User: The target is an archaeal calcineurin-like phosphoesterase domain-containing protein: MEEIEVENSIFFTRYGAAYLEDISAVVVSDIHLGYEDVLAMNGIFIPRVQSQMIYDTVDLIIKRYKPDKFIIDGDLKHEFSRNTPQEWDDVYELLERIGKKSEPIVVKGNHDNYVANIASKLNLRTYDIYKEGRYTFHHGHKTFGWDEFAIIGNEHPAVGLRDSVDSVLKLHCFLYFKKERLIVLPAMSIYAGGSDILKNDISSPVLKKVELNEGRVYGLWDAYGTIDLGTVGGLL

The starting nanobody is: DVQLQASGGGSVQAGGSLRLSCVASQNLSEFTNLGWYRQVPGSQRERVALILLEKTFYAGSVEGRFTISRDNAKNSIYLQMNNLKPEDSAVYYCRAFLSTDYWGQGTQVTVSS

The predicted pose of the binder on its target:
Amino acid sequence: MEEIEVENSIFFTRYGAAYLEDISAVVVSDIHLGYEDVLAMNGIFIPRVQSQMIYDTVDLIIKRYKPDKFIIDGDLKHEFSRNTPQEWDDVYELLERIGKKSEPIVVKGNHDNYVANIASKLNLRTYDIYKEGRYTFHHGHKTFGWDEFAIIGNEHPAVGLRDSVDSVLKLHCFLYFKKERLIVLPAMSIYAGGSDILKNDISSPVLKKVELNEGRVYGLWDAYGTIDLGTVGGLL
Amino acid sequence: DVQLQASGGGSVQAGGSLRLSCVASQNLSEFTNLGWYRQVPGSQRERVALILLEKTFYAGSVEGRFTISRDNAKNSIYLQMNNLKPEDSAVYYCRAFLSTDYWGQGTQVTVSS
């Protein structure tokens, strides 16, 4: 499926973006631009393909949903100390590309203020918490309060399923905790391995306060799009 | 409301085979998430086998020995269990998911050495 409506005006898309129809916004998390440069600084050399794949995906999201706002809910860049040349160029290009057709909103993750410096050169603010309509956006690396809906990243949720040929399918996923009205976004980075929620590998302080087994899981499966997998408890 | 009736459990010697059946009270053709789970008293229920869309997934402990299948014409889910081991002894529950969970009542499997 291209998307699933999980609440009125809230859609989980196959692109790993949530579409918030009532505020004309899309939200993504954990893009982690510059990952290849960080690996190269540690002697691990892989092709530099992530930025173009992210740009293409962002262009598709904007073309399909035509949002007034494009919200990045933390961890736009990978390196936490200083920008590499790749990071600076890639982040600047991404924000400028979004800005041609949508208003970029940058919520800061647990990294330094250097993303704020790049955003300021484009006359963009960064936010620790962003609130609009029914929604409070925070990266989820610290606890926070919200009224109706909260949307976080940080956790990189995934589910691991062993198939009949002795291999493991690992699907990035959305989590939705209906009682708390808490949405957890999948990582958008092509390099995120994801934290397997079926192994209880939860690190976010926000998620330590919920009953994990009651979380609803929406898997991202390339051939099938967004798939409702039921609750965490039903998958254990 | 979907009701699931599990059957086919019993006692068997190690190395033997059993076939579990789960009959639904209505059409399963729209269900894309079907499974078999097992529980030993005092332990958490664990997933044994899963049909998700057109694909099957298995716990590592049963891979190569167990096969999950469905027959939409009979509104049924099956678990073929071969080369059974004493550690496979448990109550086996079928599950069907479409917007909410439906569980069978369980059927006991006992494997003696």

Where do they meet?

Expert: Mainly on target strands carrying L161 to D163, W221, Y224 and I227 to G230, and at the target's tail, G234 to L236. Numbering is sequential along each chain. All structures and binding outcomes here are predicted, with no measurements behind them. Each round is compared with the baseline, the best design so far.

User: Good or bad for binding: L to E at position 52?

Expert: Bad, by a wide predicted margin. In CDR2, L52 rests against the target's W221 and L229, and glutamate yields no reliable pose. Burying a charge there is probably costly.

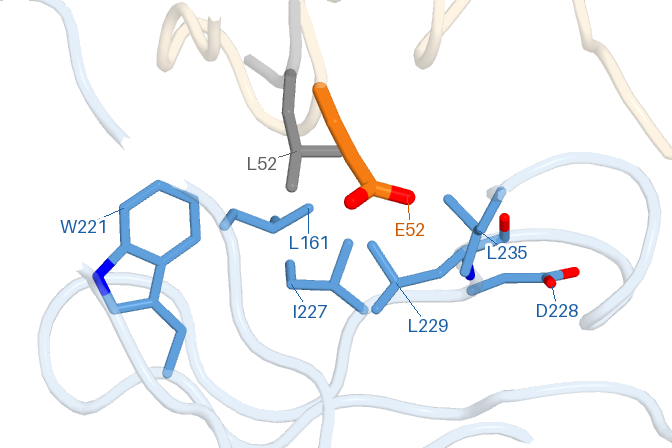
L to E at 52, overlaid on the baseline pose near target W221 and L229, with the old side chain gray, the new orange and the target blue. Only one of the repeated predictions is pictured each time, with dashes for its possible hydrogen bonds; the text goes by what most predictions agree on, which may be fewer bonds.

User: Is the interaction likely to be reinforced by N to S at 33 with Y to D at 58?

Expert: Yes, likely reinforced, and both join the baseline. In CDR1, S33 gives up asparagine's hydrogen bond to the target's L229 backbone. In CDR2, D58 keeps a backbone hydrogen bond with target R162 and trades contact with S164 for a salt bridge to that arginine. This round cannot separate their effects.

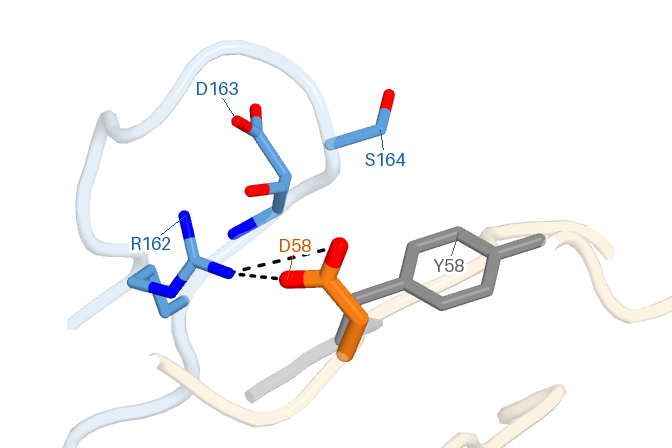
Y to D at 58, beside target R162 and S164.

User: I'm tempted to drop T to Y at 32. Would I miss a better binder?

Expert: No, predicted binding declines sharply. T32 in CDR1 only grazes the target's I227 and D228, and tyrosine leaves no dependable pose to explain the loss.

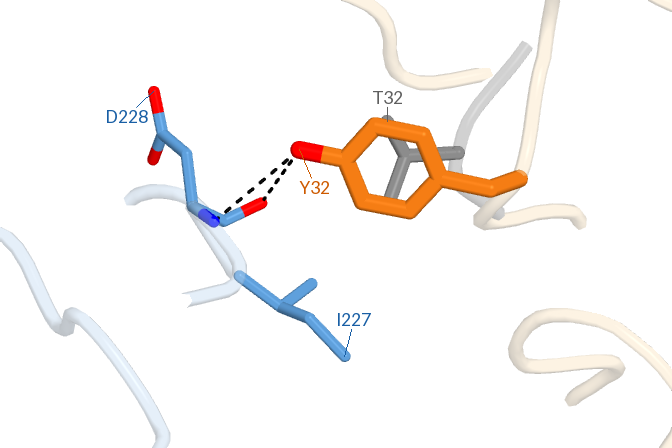
T to Y at 32, near target I227 and D228.

User: Can I order T to Y at 32, L to F at 53 and S to Q at 99 together without losing binding?

Expert: Yes, predicted binding improves, and all three are kept. Y32 now lies against the target's I227 and D228, hydrogen bonding to the latter's backbone. F53 in CDR2 retains leucine's contacts with target Y224 and I227, though not W221. Q99 in CDR3 preserves a backbone hydrogen bond to target R216. Tyrosine's effect apparently depends on its companions.

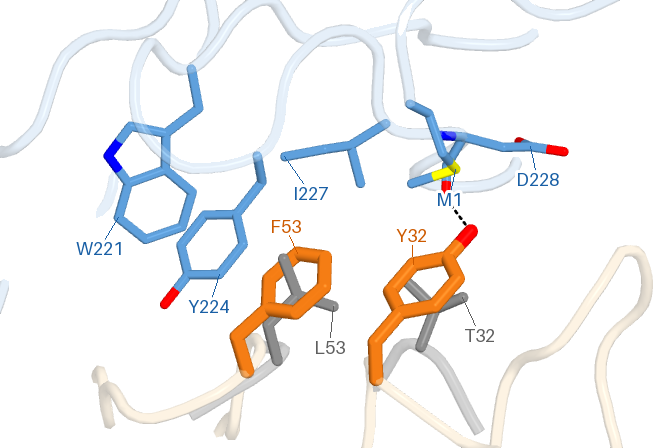
L to F at 53 and T to Y at 32, with target Y224, I227 and D228.

User: Good or bad: K to V at 55, D to Y at 58 and A to Y at 59?

Expert: Very bad, as modelled, with no credible pose. In the baseline CDR2, K55 leans on the target's W221, D58 pairs with R162, and A59 brushes that arginine. No single substitution can be blamed.

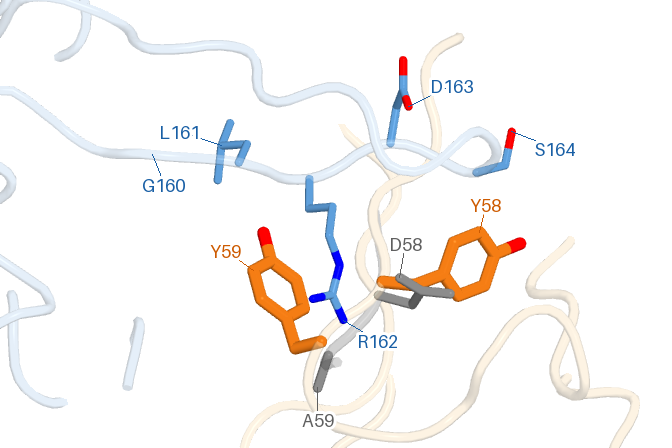
D to Y at 58 and A to Y at 59, near target R162.

User: Would Y to F at 32, L to P at 52 and A to S at 59 reinforce the interaction?

Expert: No, it is likely badly undermined, and the pose becomes uncertain. Phenylalanine lacks Y32's hydroxyl, and serine alters a marginal contact with target R162. Proline could distort CDR2 where it meets target W221 and L229, but that is conjecture.

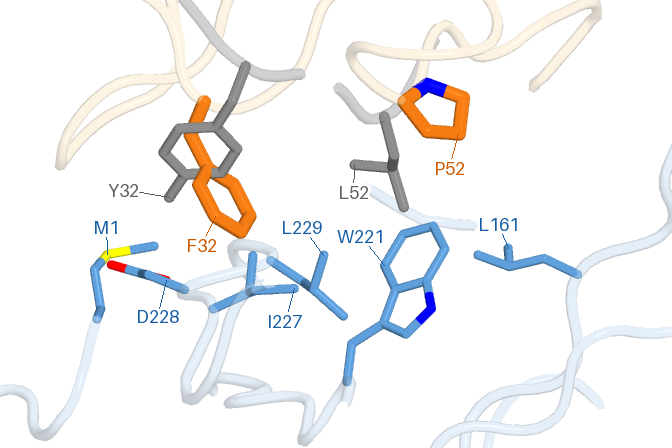
Y to F at 32 and L to P at 52, overlaid on the baseline pose near target W221, D228 and L229.

User: Would skipping L to F at 50 with T to L at 56 cost me a better binder?

Expert: No, computed binding falls steeply, without a trustworthy pose. In CDR2, L50 touches the target's L161, while T56 skims D163 and S164. Either larger side chain might crowd that strand.

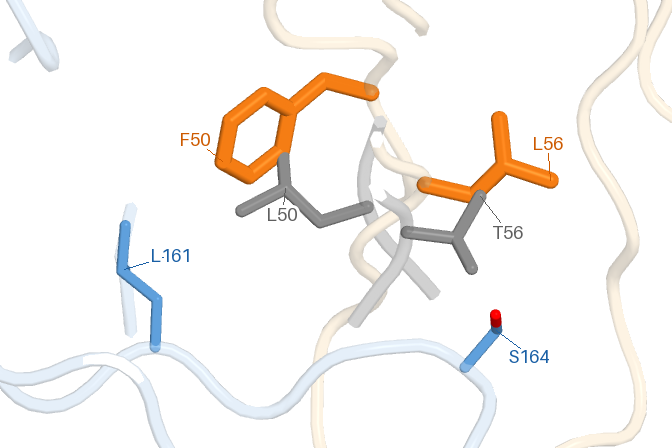
T to L at 56 and L to F at 50, near target L161 and S164.

User: Can I safely order L to I at 28?

Expert: No, binding likely drops. Neither side chain at this CDR1 position steadily touches the target, so contacts do not explain it.

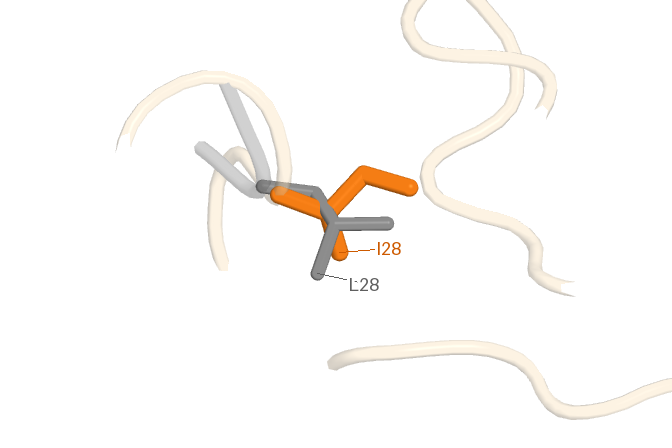
L to I at 28, with no target residue close enough to draw.

User: Good or bad: Y to W at 32 with F to Y at 97?

Expert: Bad, in the prediction. W32 still hydrogen bonds to the target's D228 backbone but no longer nestles against I227 and D228. In CDR3, Y97 gains a hydrogen bond to D228 while losing phenylalanine's contacts with target R216 and L229. The added bond may not repay the lost packing.

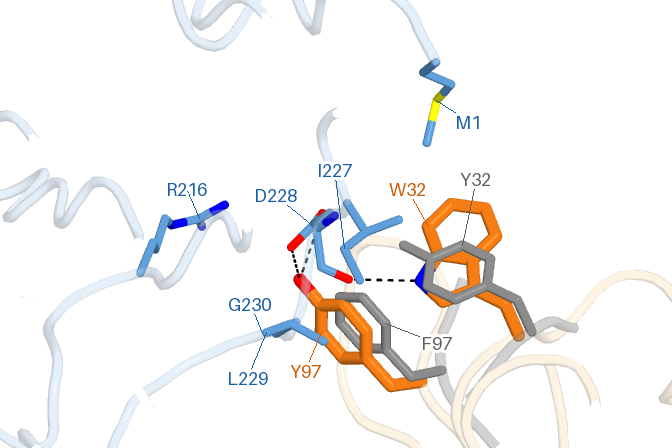
F to Y at 97 and Y to W at 32, around target R216 and I227 to G230.

User: Is the interaction reinforced by F back to L at 53?

Expert: No, likely greatly undermined. Leucine touches the target's Y224 and W221 but loses I227, and binder R95 gaining contact with target G234 does not compensate. This isolates F53 as important alongside Y32, perhaps because its ring fills the space better.

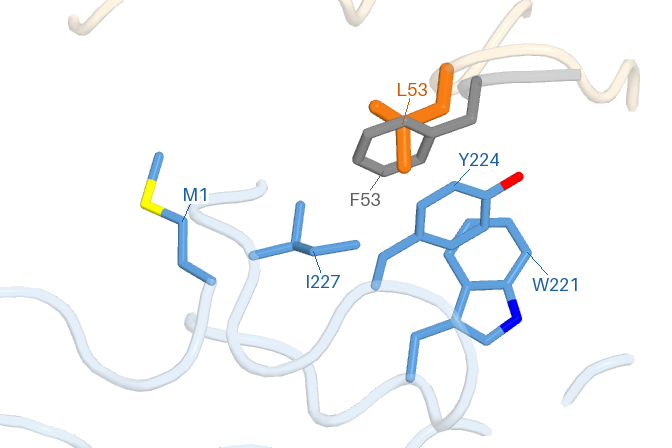
F to L at 53, among target W221, Y224 and I227.

User: If I drop F to G at both 57 and 97, do I miss a better binder?

Expert: No, expected binding is far weaker, and no convincing pose emerges. F57 in CDR2 covers the target's L161 to D163 and L169, while F97 covers R216 and D228 to G230. Glycines strip away both broad contacts at once.

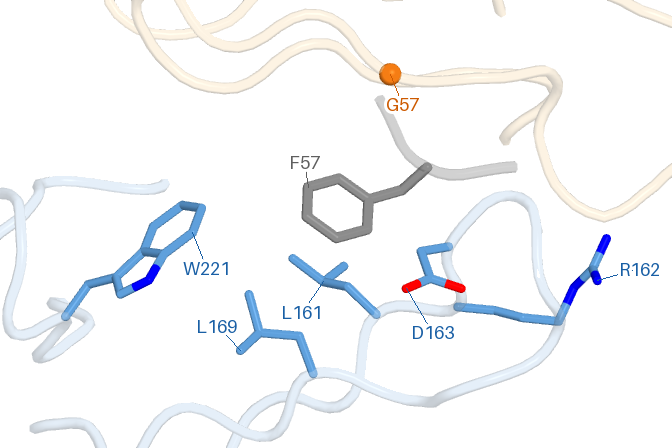
F to G at 57, overlaid on the baseline pose near target L161, R162 and L169.

User: Can I order F to H at 57 without worry?

Expert: No, binding likely drops a lot. Histidine keeps the target's L161, R162 and L169 and adds a hydrogen bond to the R162 backbone, but loses D163. A smaller, more polar ring probably suits those leucines less well.

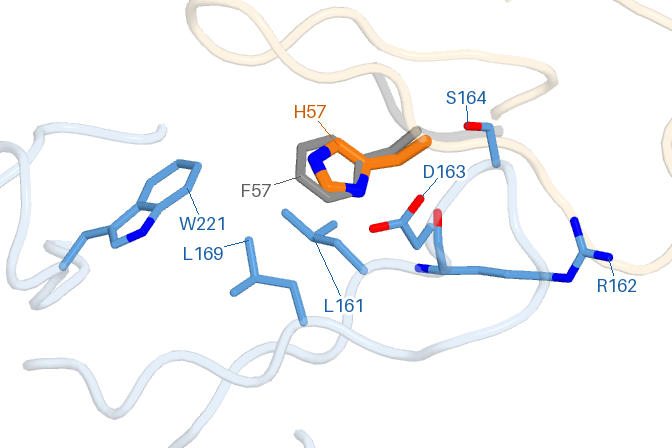
F to H at 57, facing target L161 to D163 and L169.

User: Good or bad: D back to Y at 58?

Expert: Neither, as predicted, so D58 stays. The salt bridge to target R162 disappears, the backbone bond persists, and binder Y58 and E63 touch target S164. The bridge looks dispensable, hinting that round two's gain came from position 33.

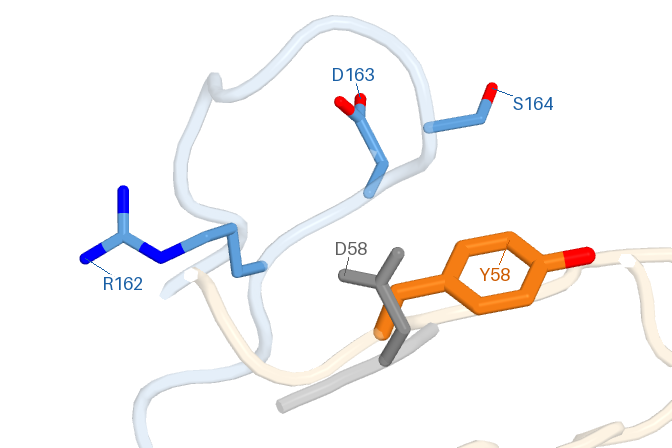
D to Y at 58, beside target R162 and S164.

User: Does S to L at 33 reinforce the interaction?

Expert: Yes, likely reinforced, and L33 enters the baseline. Serine makes no lasting contact, whereas leucine meets the target's L229, plausibly a good hydrophobic match. Binder R95 also gains a hydrogen bond to the target's G234 backbone, while binder L50 loses target L161.

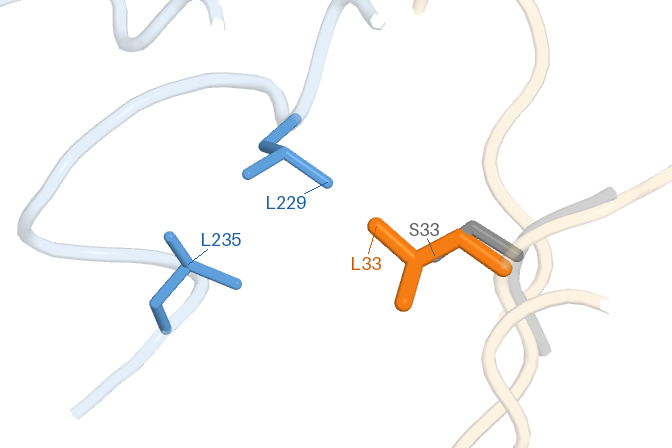
S to L at 33, near target L229 and L235.

User: Would leaving out L to R at 52 mean missing a better binder?

Expert: No, modelled binding plunges, with no reliable pose. Both charges now fare poorly here, suggesting that the target's W221 and L229 need a nonpolar partner.

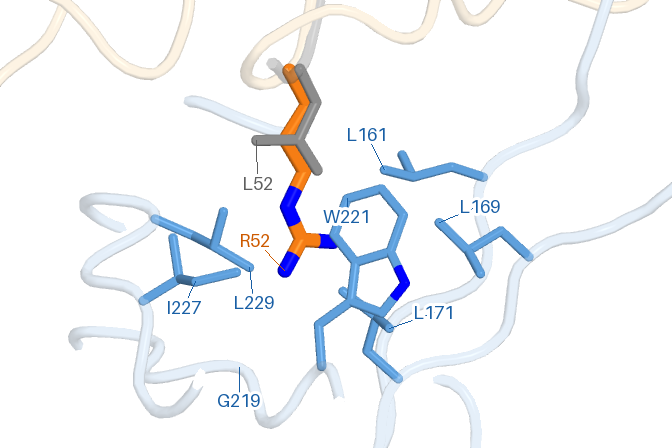
L to R at 52, overlaid on the baseline pose near target W221 and L229.

User: Can I order D to G at 58 without losing binding?

Expert: Yes, predicted binding holds steady, though the baseline keeps D58. Aspartate's salt bridge is already absent, and glycine makes the same backbone bond with target R162. Binder L50 regains target L161. The backbone seems to do the work at 58.

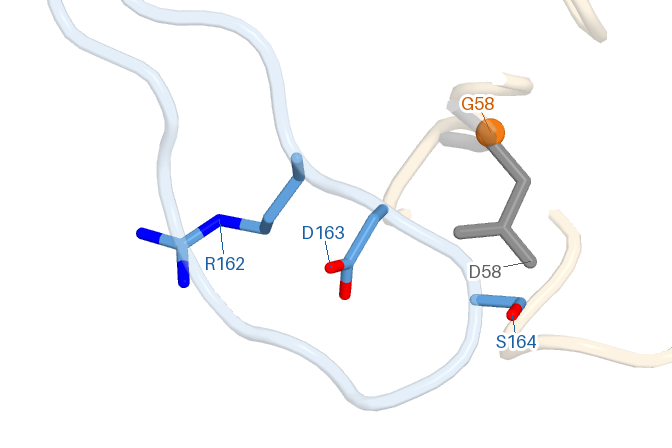
D to G at 58, alongside target R162 to S164.

User: Good or bad: L to I at 33?

Expert: Bad, by prediction. Both touch the target's L229, so contacts leave the difference unexplained. Isoleucine's branching next to the backbone may fit less well.

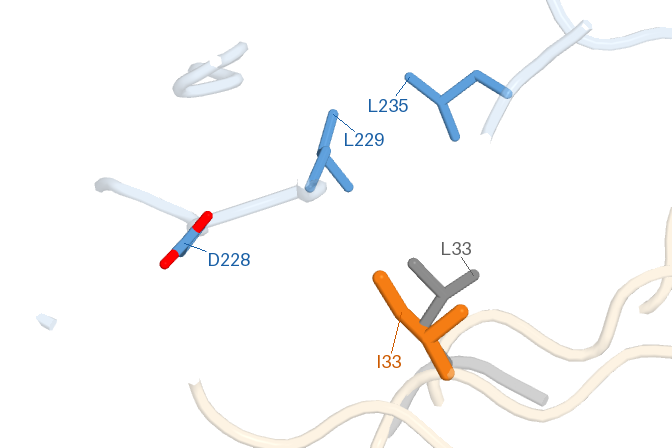
L to I at 33, next to target L229.

User: Which design comes out best?

Expert: The one carrying Y32, L33, F53, D58 and Q99, with a confidently modelled interface and far better predicted binding than the start: DVQLQASGGGSVQAGGSLRLSCVASQNLSEFYLLGWYRQVPGSQRERVALILFEKTFDAGSVEGRFTISRDNAKNSIYLQMNNLKPEDSAVYYCRAFLQTDYWGQGTQVTVSS

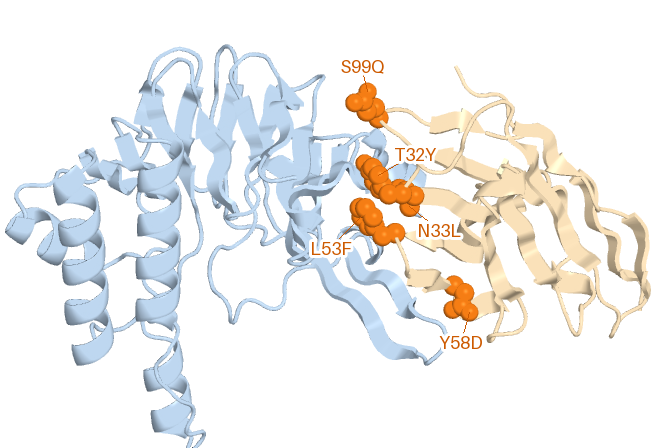
The final complex, with the target pale blue, the binder pale orange and the changed side chains as orange spheres.

User: What does this target want from a binder?

Expert: The predictions favor well-fitted nonpolar and aromatic side chains: L33 and L52 against the target's L229, with L52 also on W221; F53 against its Y224 and I227; and F57 over its L161 and L169. Y32 suits target I227 and D228 when F53 is present. F97 spans target R216 and D228 to G230, though it is never varied alone.

Binder Y37, R47 and R95 hydrogen bond to the backbone of the target's tail, but their importance is untested. Position 58 tolerates aspartate, tyrosine or glycine. The predictions argue against charge at 52, histidine at 57, leucine at 53 alongside Y32, isoleucine at 28 or 33, and trading close packing for an extra hydrogen bond.